Minibinder design against a Bacillota phage head-tail connector protein

The site on this phage head-tail connector protein posed a mixed chemical problem. A helix bearing charged and amide side chains ran into a C-terminal tail that combined basic residues, hydrophobic residues and free backbone groups. A binder had to cover the greasy surfaces while giving partners to any polar groups it took out of water.

Target sequence: MLENIKDILEIQDDSKDKIISEYIEKVTQKVLNYCNIKSLPKKLEEFVEDKVISIIQYKLKNSNNKEVKSIQRGDTRIEYEASSEKDERILLSFEADEMRELNNFRKVVW

Starting binder, 68 residues: SLSEETILRILLAIVRLFIRLKREGASEEAILEAQDLFFDLHRYVREHIEGPSEELKDAFRYYYDEIQ

Predicted structure:
């Protein structure tokens, strides 16, 4: 998984290995919990890779681009630099198309 | 934690909602959310109810087929 993610992201060194590995683990645990399963099926390895790639691409873009936010009150415009970075909980959440794919693996075991 | 009677009532409400959404041609997103509620309730029981009754477990097994 780590090497495939690095290949797709065109990362040739180990500078991102720690953060990529952390998100592999986090996304994997989210998938296992969501599906109520103990081990990751082979078919879901690509799902985890694709999800981690999306998260890392988002973080790399936001790390390189700072956004200026502005507030206008009457004749006064206040500009300040704010992080556009989403909460990690939101980054780890599943969208509808991801839920559709995962539903094929969800179990009602006790 | 919730009582098993309350959990069963919620389970039946989720299943009725799913069936209604399918029958009325609701969006796929709405149907997926109803399915997610079913599995969220199952996870709640696993995490918060010690030793759930066989009746409750059988209800989840039975309605699992209905929400597929």
């Amino acid at each position: 998984m780590l090497e495939n993610i690095k290949d797709i992201l065109e990362i040739q060194d180990d500078s991102k290995d720690k953060i990529i590995s952390e998100y592999i683990e986090k996304v994997t645990q989210k998938v296992l919990n969501y599906c109520n399963i103990k081990s990751l099926p082979k078919k879901l390895e690509e799902f985890v890779e694709d999800k981690v790639i999306s998260i890392i691409q988002y973080k790399l873009k936001n790390s390189n681009n700072k956004e200026v936010k502005s507030i206008q009150r009457g004749d006064t415009r206040i500009e300040y630099e704010a992080s556009s970075e989403k909460d990690e909980r939101i980054l780890l959440s599943f969208e509808a198309d991801e839920m559709r794919e995962l539903n094929n693996f969800r179990k009602v075991v006790w | 934690s919730l009582s098993e009677e309350t959990i069963l009532r919620i389970l039946l409400a989720i299943v009725r909602l799913f069936i209604r959404l399918k029958r009325e041609g609701a969006s796929e997103e709405a149907i997926l959310e109803a399915q997610d509620l079913f599995f969220d309730l199952h996870r709640y029981v696993r995490e918060h109810i010690e030793g759930p009754s066989e009746e409750l477990k059988d209800a989840f097994r039975y309605y699992y087929d209905e929400i597929q």

Nothing was tested at the bench; all structures and effects on binding were model predictions. Each design was made from, and compared with, the best one so far, called the working design.

1. H to Q at position 42 scored below the working design. The histidine, on the binder's second helix, had lain against target V108 and W110 and hydrogen-bonded to the backbone of V109. Glutamine can hydrogen-bond but lacks the flat ring, a possible cause, although the variant could not be placed reliably on the target.

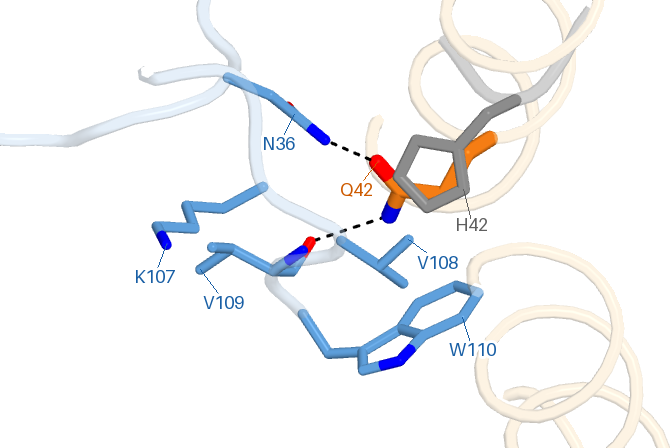
H to Q at position 42, with the old side chain gray, the new one orange and target residues, including V108, V109 and W110, blue. Dashes in these pictures mark polar contacts in a single prediction; the description keeps to bonds found in a majority of the models.

2. H to E at position 42 also scored below the working design. Its binding geometry was uncertain, but a carboxylate would probably be costly to bury beside target V108 and W110.

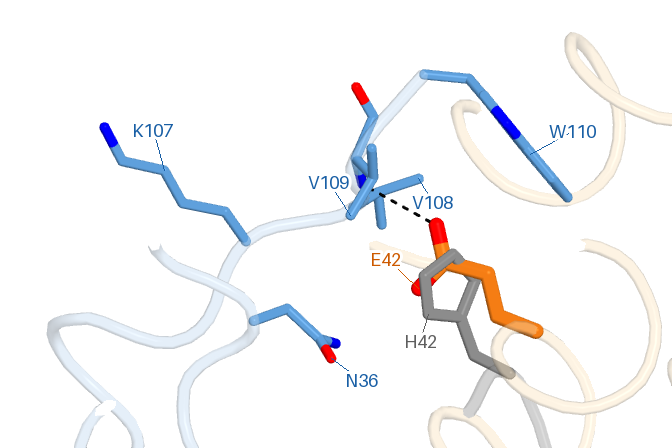
H to E at position 42, near target V108, V109 and W110.

3. E to D at position 28 scored about level with the working design and was not kept. The shorter acid retained the salt bridge to target R100 but no longer packed against it. Elsewhere, binder R43 gained a hydrogen bond to the backbone of target N33.

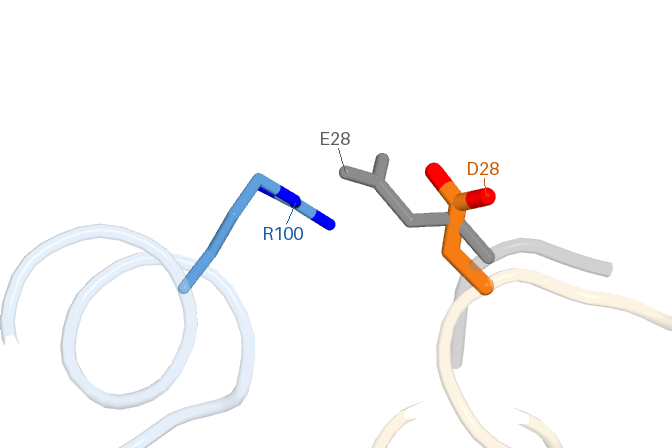
E to D at position 28, beside target R100.

4. Together, D to E at position 36 and R to K at position 46 scored below the working design. Binder D36 had formed a salt bridge with target R106, while binder R46 had hydrogen-bonded to target N36 and touched W110. Both charges were preserved, suggesting that length or shape mattered, but no dependable structure emerged and neither substitution was isolated.

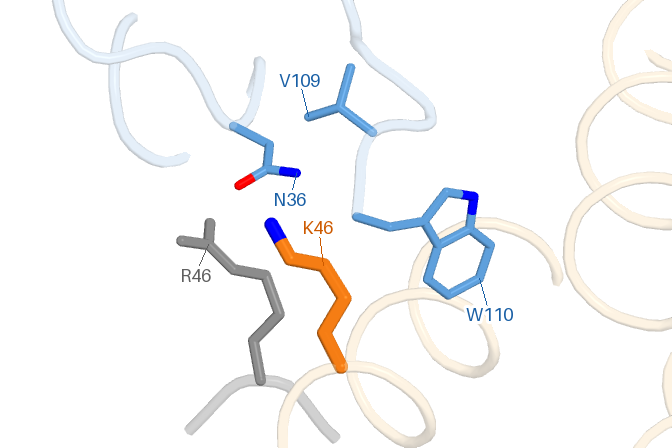
R to K at position 46, with target N36, V109 and W110.

5. D to Q at position 36 with F to Y at position 39 scored below the working design. The pair removed the charge facing target R106 and added a hydroxyl to a ring that had rested on target R106 and V108. The modelled complex was too uncertain to show which mattered.

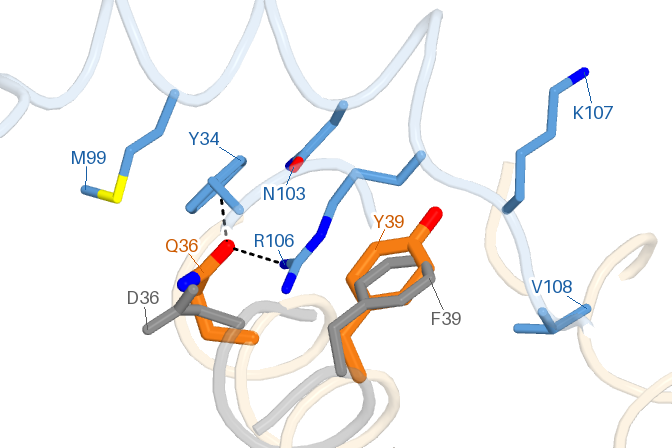
D to Q at position 36 and F to Y at position 39, near target Y34, N103, R106 and V108.

6. With H to F at position 42, the binder scored below the working design and had no trustworthy placement. A ring alone was apparently insufficient, perhaps because phenylalanine cannot hydrogen-bond to the backbone of target V109.

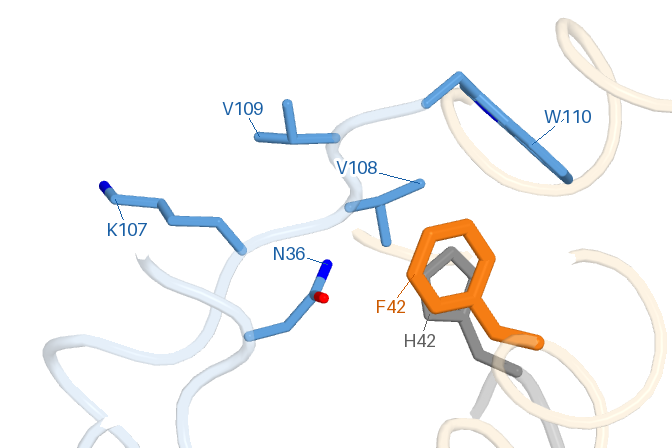
H to F at position 42, beside target V108, V109 and W110.

7. F to V at position 39 plus K to A at position 57 scored far below the working design. The original side chains had covered target R106 and V108, and target W110, respectively. Shortening both plausibly removed much of the packing around the tail, though the new contacts could not be established.

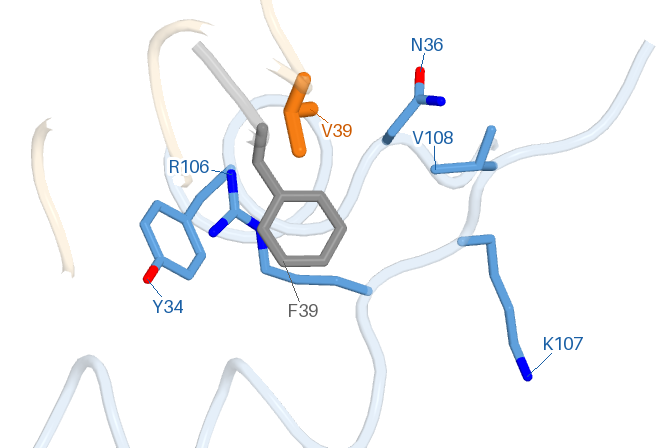
F to V at position 39, with target R106, K107 and V108.

8. E to K at position 29 and K to Y at position 57 scored below the working design. Binder E29 had only grazed target A96, whereas binder K57 had lain against target W110. Without a reliable complex, the charge reversal and the bulkier ring both remained possible causes.

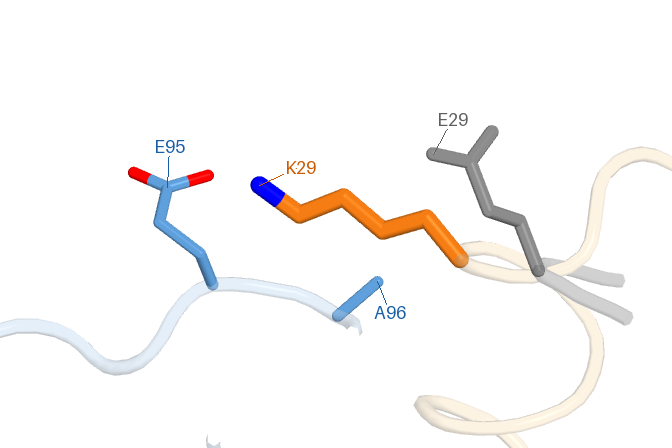
E to K at position 29, near target E95 and A96.

9. L to R at position 12 with Y to I at position 64 scored above the working design, and both were carried forward. Position 12, on the first helix, made no lasting target contact in either form. On the third helix, isoleucine kept the tyrosine's contact with target V108 but lost its hydrogen bond to the R106 backbone. Binder Q68 gained hydrogen bonds to the backbone of target N103 and R106, as did binder R43 to that of target N33. The smaller residue may have let the binder's end settle closer, but neither substitution was tested alone.

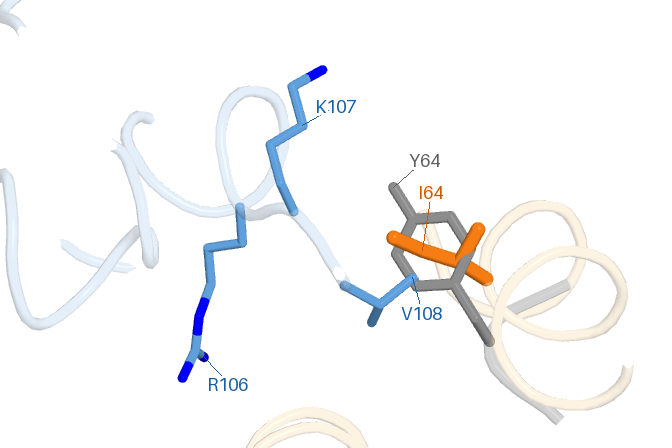
Y to I at position 64, with target R106, K107 and V108.

10. D to Q at position 36 scored far above the working design and was kept. The aspartate had by now hydrogen-bonded to target Y34 as well as pairing with R106. Glutamine retained the Y34 bond and exchanged the salt bridge for a hydrogen bond to target N103, while binder R43 lost its backbone bond. A longer, neutral amide that both donates and accepts probably suited these neighbours. The same substitution had appeared in design 5, so the accompanying tyrosine or the earlier background may explain that drop.

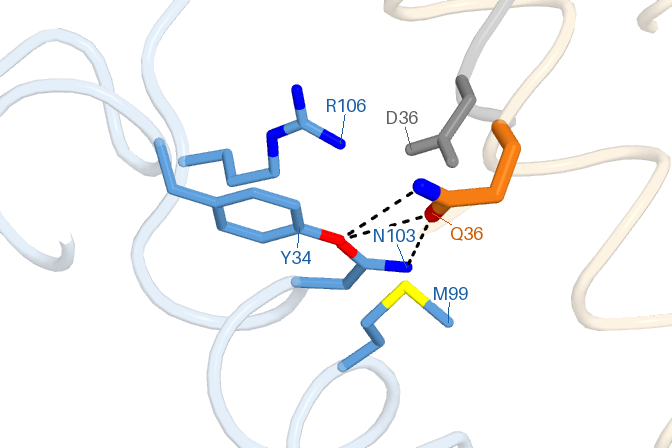
D to Q at position 36, among target Y34, M99, N103 and R106.

11. F to W at position 39 scored on a par with the working design and was not adopted. The larger ring stayed on target R106 but left N103 for K107 and V108, and binder P52 lost contact with target W110. Gains and losses seemed to cancel.

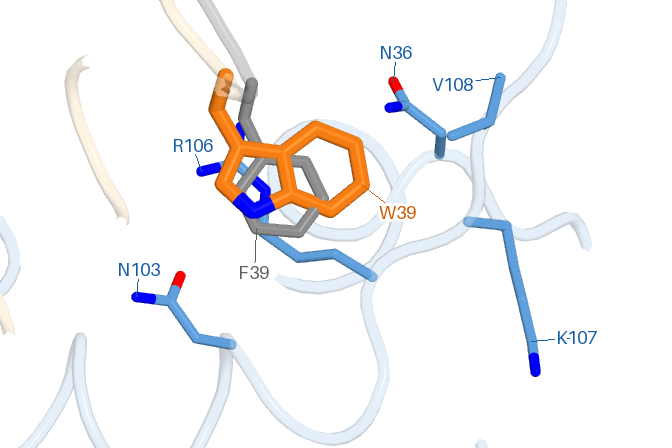
F to W at position 39, with target N103, R106, K107 and V108.

12. E to D at position 29 scored about the same as the working design, which stayed unchanged. Aspartate formed a salt bridge to target R100 where glutamate had made no persistent contact. It may have added little because binder E28 already paired with that arginine.

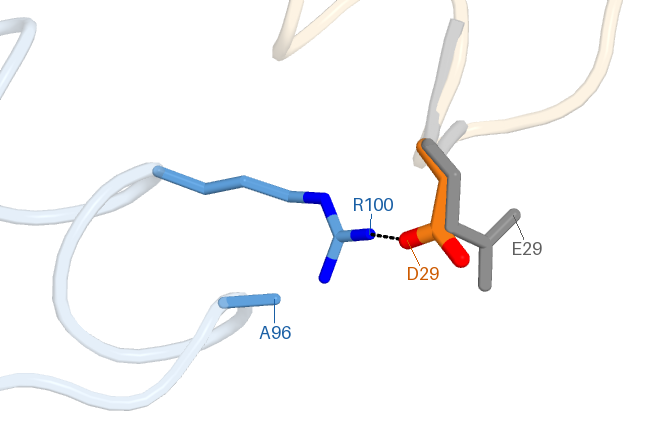
E to D at position 29, near target A96 and R100.

13. E to L at position 28 scored below the working design. Leucine touched target A96 and R100 but could not keep the salt bridge. Among other shifts, binder Q36 traded its hydrogen bonds to target Y34 and N103 for one to R106, and binder F60 left target V108. Since aspartate had been tolerated, the negative charge appeared to be the useful feature.

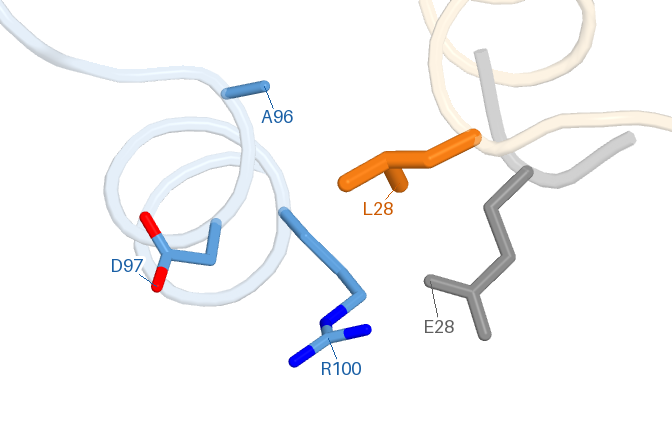
E to L at position 28, beside target A96, D97 and R100.

14. R to E at position 61 scored roughly level with the working design and was set aside. Arginine had only brushed target V108 and W110. Glutamate hydrogen-bonded to W110, and binder R46 gained contact with target V109. The contacts did not explain the lack of benefit.

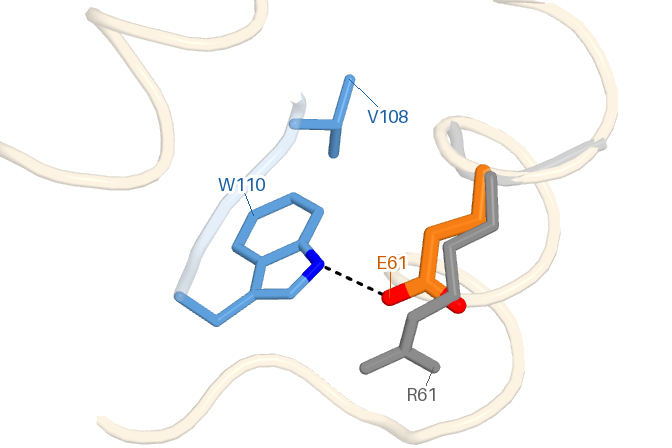
R to E at position 61, with target V108 and W110.

15. H to M at position 42 scored below the working design. Methionine still lay against target V108 and W110, but the hydrogen bond to the V109 backbone passed to binder R46, and binder F38 and P52 lost their contacts with the tail. As with the earlier replacements, the likely shortfall was histidine's combination of a flat ring and hydrogen bonding.

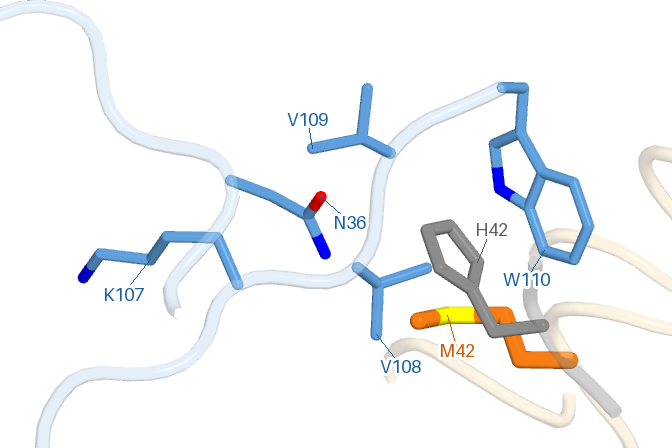
H to M at position 42, near target V108, V109 and W110.

16. F to L at position 38 scored far below the working design. Phenylalanine had reached target V108, whereas leucine held no consistent contact. Binder L32 also lost target M99, binder Q36 lost its bond to target Y34, and binder Q35 switched its hydrogen bond from target N103 to N104. The ring may therefore have helped seat the whole helix.

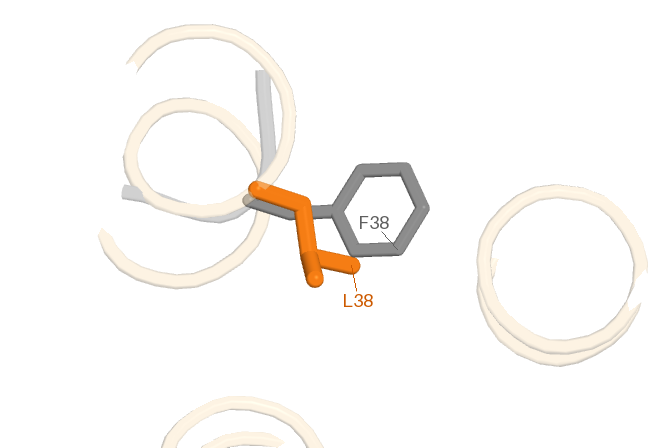
F to L at position 38, with the old binder laid onto the new pose and no target residue close enough to draw.

17. F to W at position 39 with H to N at position 48 scored about even with the working design, and neither was kept. Tryptophan repeated the contact changes of design 11, and position 48 did not engage the target steadily before or after.

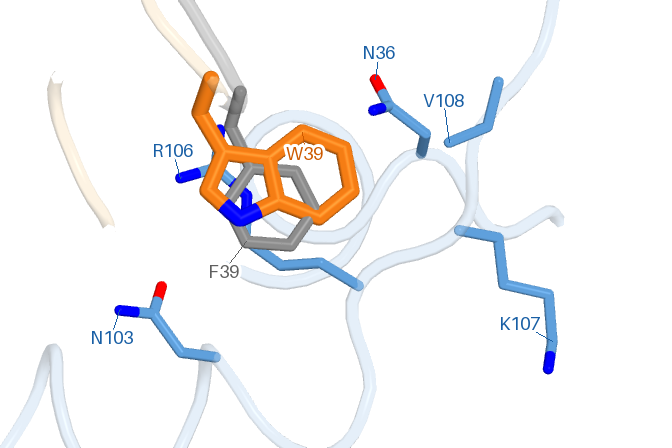
F to W at position 39, beside target N103, R106, K107 and V108.

18. F to T at position 39 with H to L at position 42 scored far below the working design. One ring had covered target N103 and R106, and the other had held target V108 through W110. Removing both probably undermined the centre of the interface, although the variant's placement was unresolved and the two effects were inseparable.

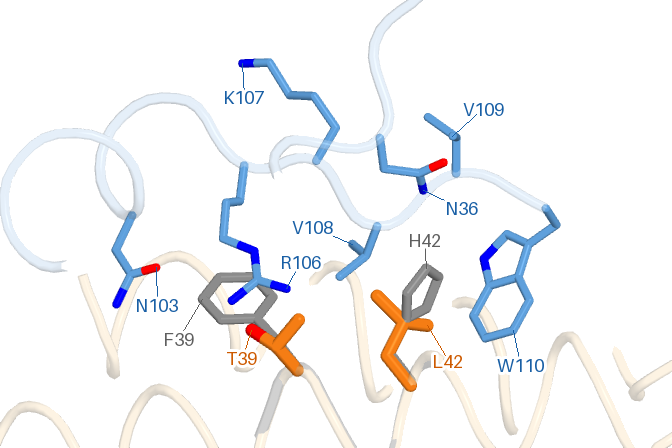
F to T at position 39 and H to L at position 42, laid onto the earlier design's pose, with target N103, R106, V108 and W110.

Design 10 was the best overall and scored far above the start, with a confidently predicted interface. It carried L to R at position 12, D to Q at position 36 and Y to I at position 64.

Final sequence: SLSEETILRILRAIVRLFIRLKREGASEEAILEAQQLFFDLHRYVREHIEGPSEELKDAFRYYIDEIQ

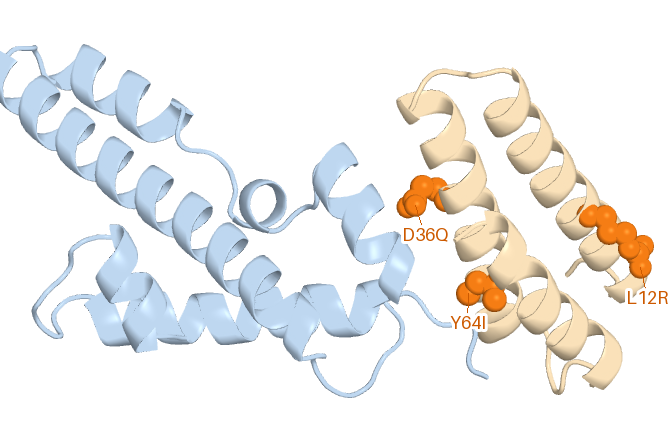
The whole final complex, with the target pale blue, the binder pale orange and side chains that differ from the start as orange spheres.

The predictions favored a binder that enclosed target V108 and W110 while hydrogen-bonding to the tail's backbone. Binder H42 did both, and the aromatic F38 appeared especially important. Binder V45, R46, P52, K57, F60 and I64 supplied the surrounding packing, with Q68 adding backbone bonds, although I64 was tested only alongside R12. Position 39 accepted phenylalanine or tryptophan. Along the target helix, the predictions favored an acid at binder position 28 facing target R100, and glutamine at position 36 linking target Y34 and N103, with binder L32 and Q35 in contact nearby.

The changes to avoid, for predicted binding, were replacing binder H42, putting leucine at position 28 or 38 and, on the evidence of paired substitutions only, shrinking position 39 or replacing K57. Extra polar contacts from positions 29 and 61 brought no clear predicted gain.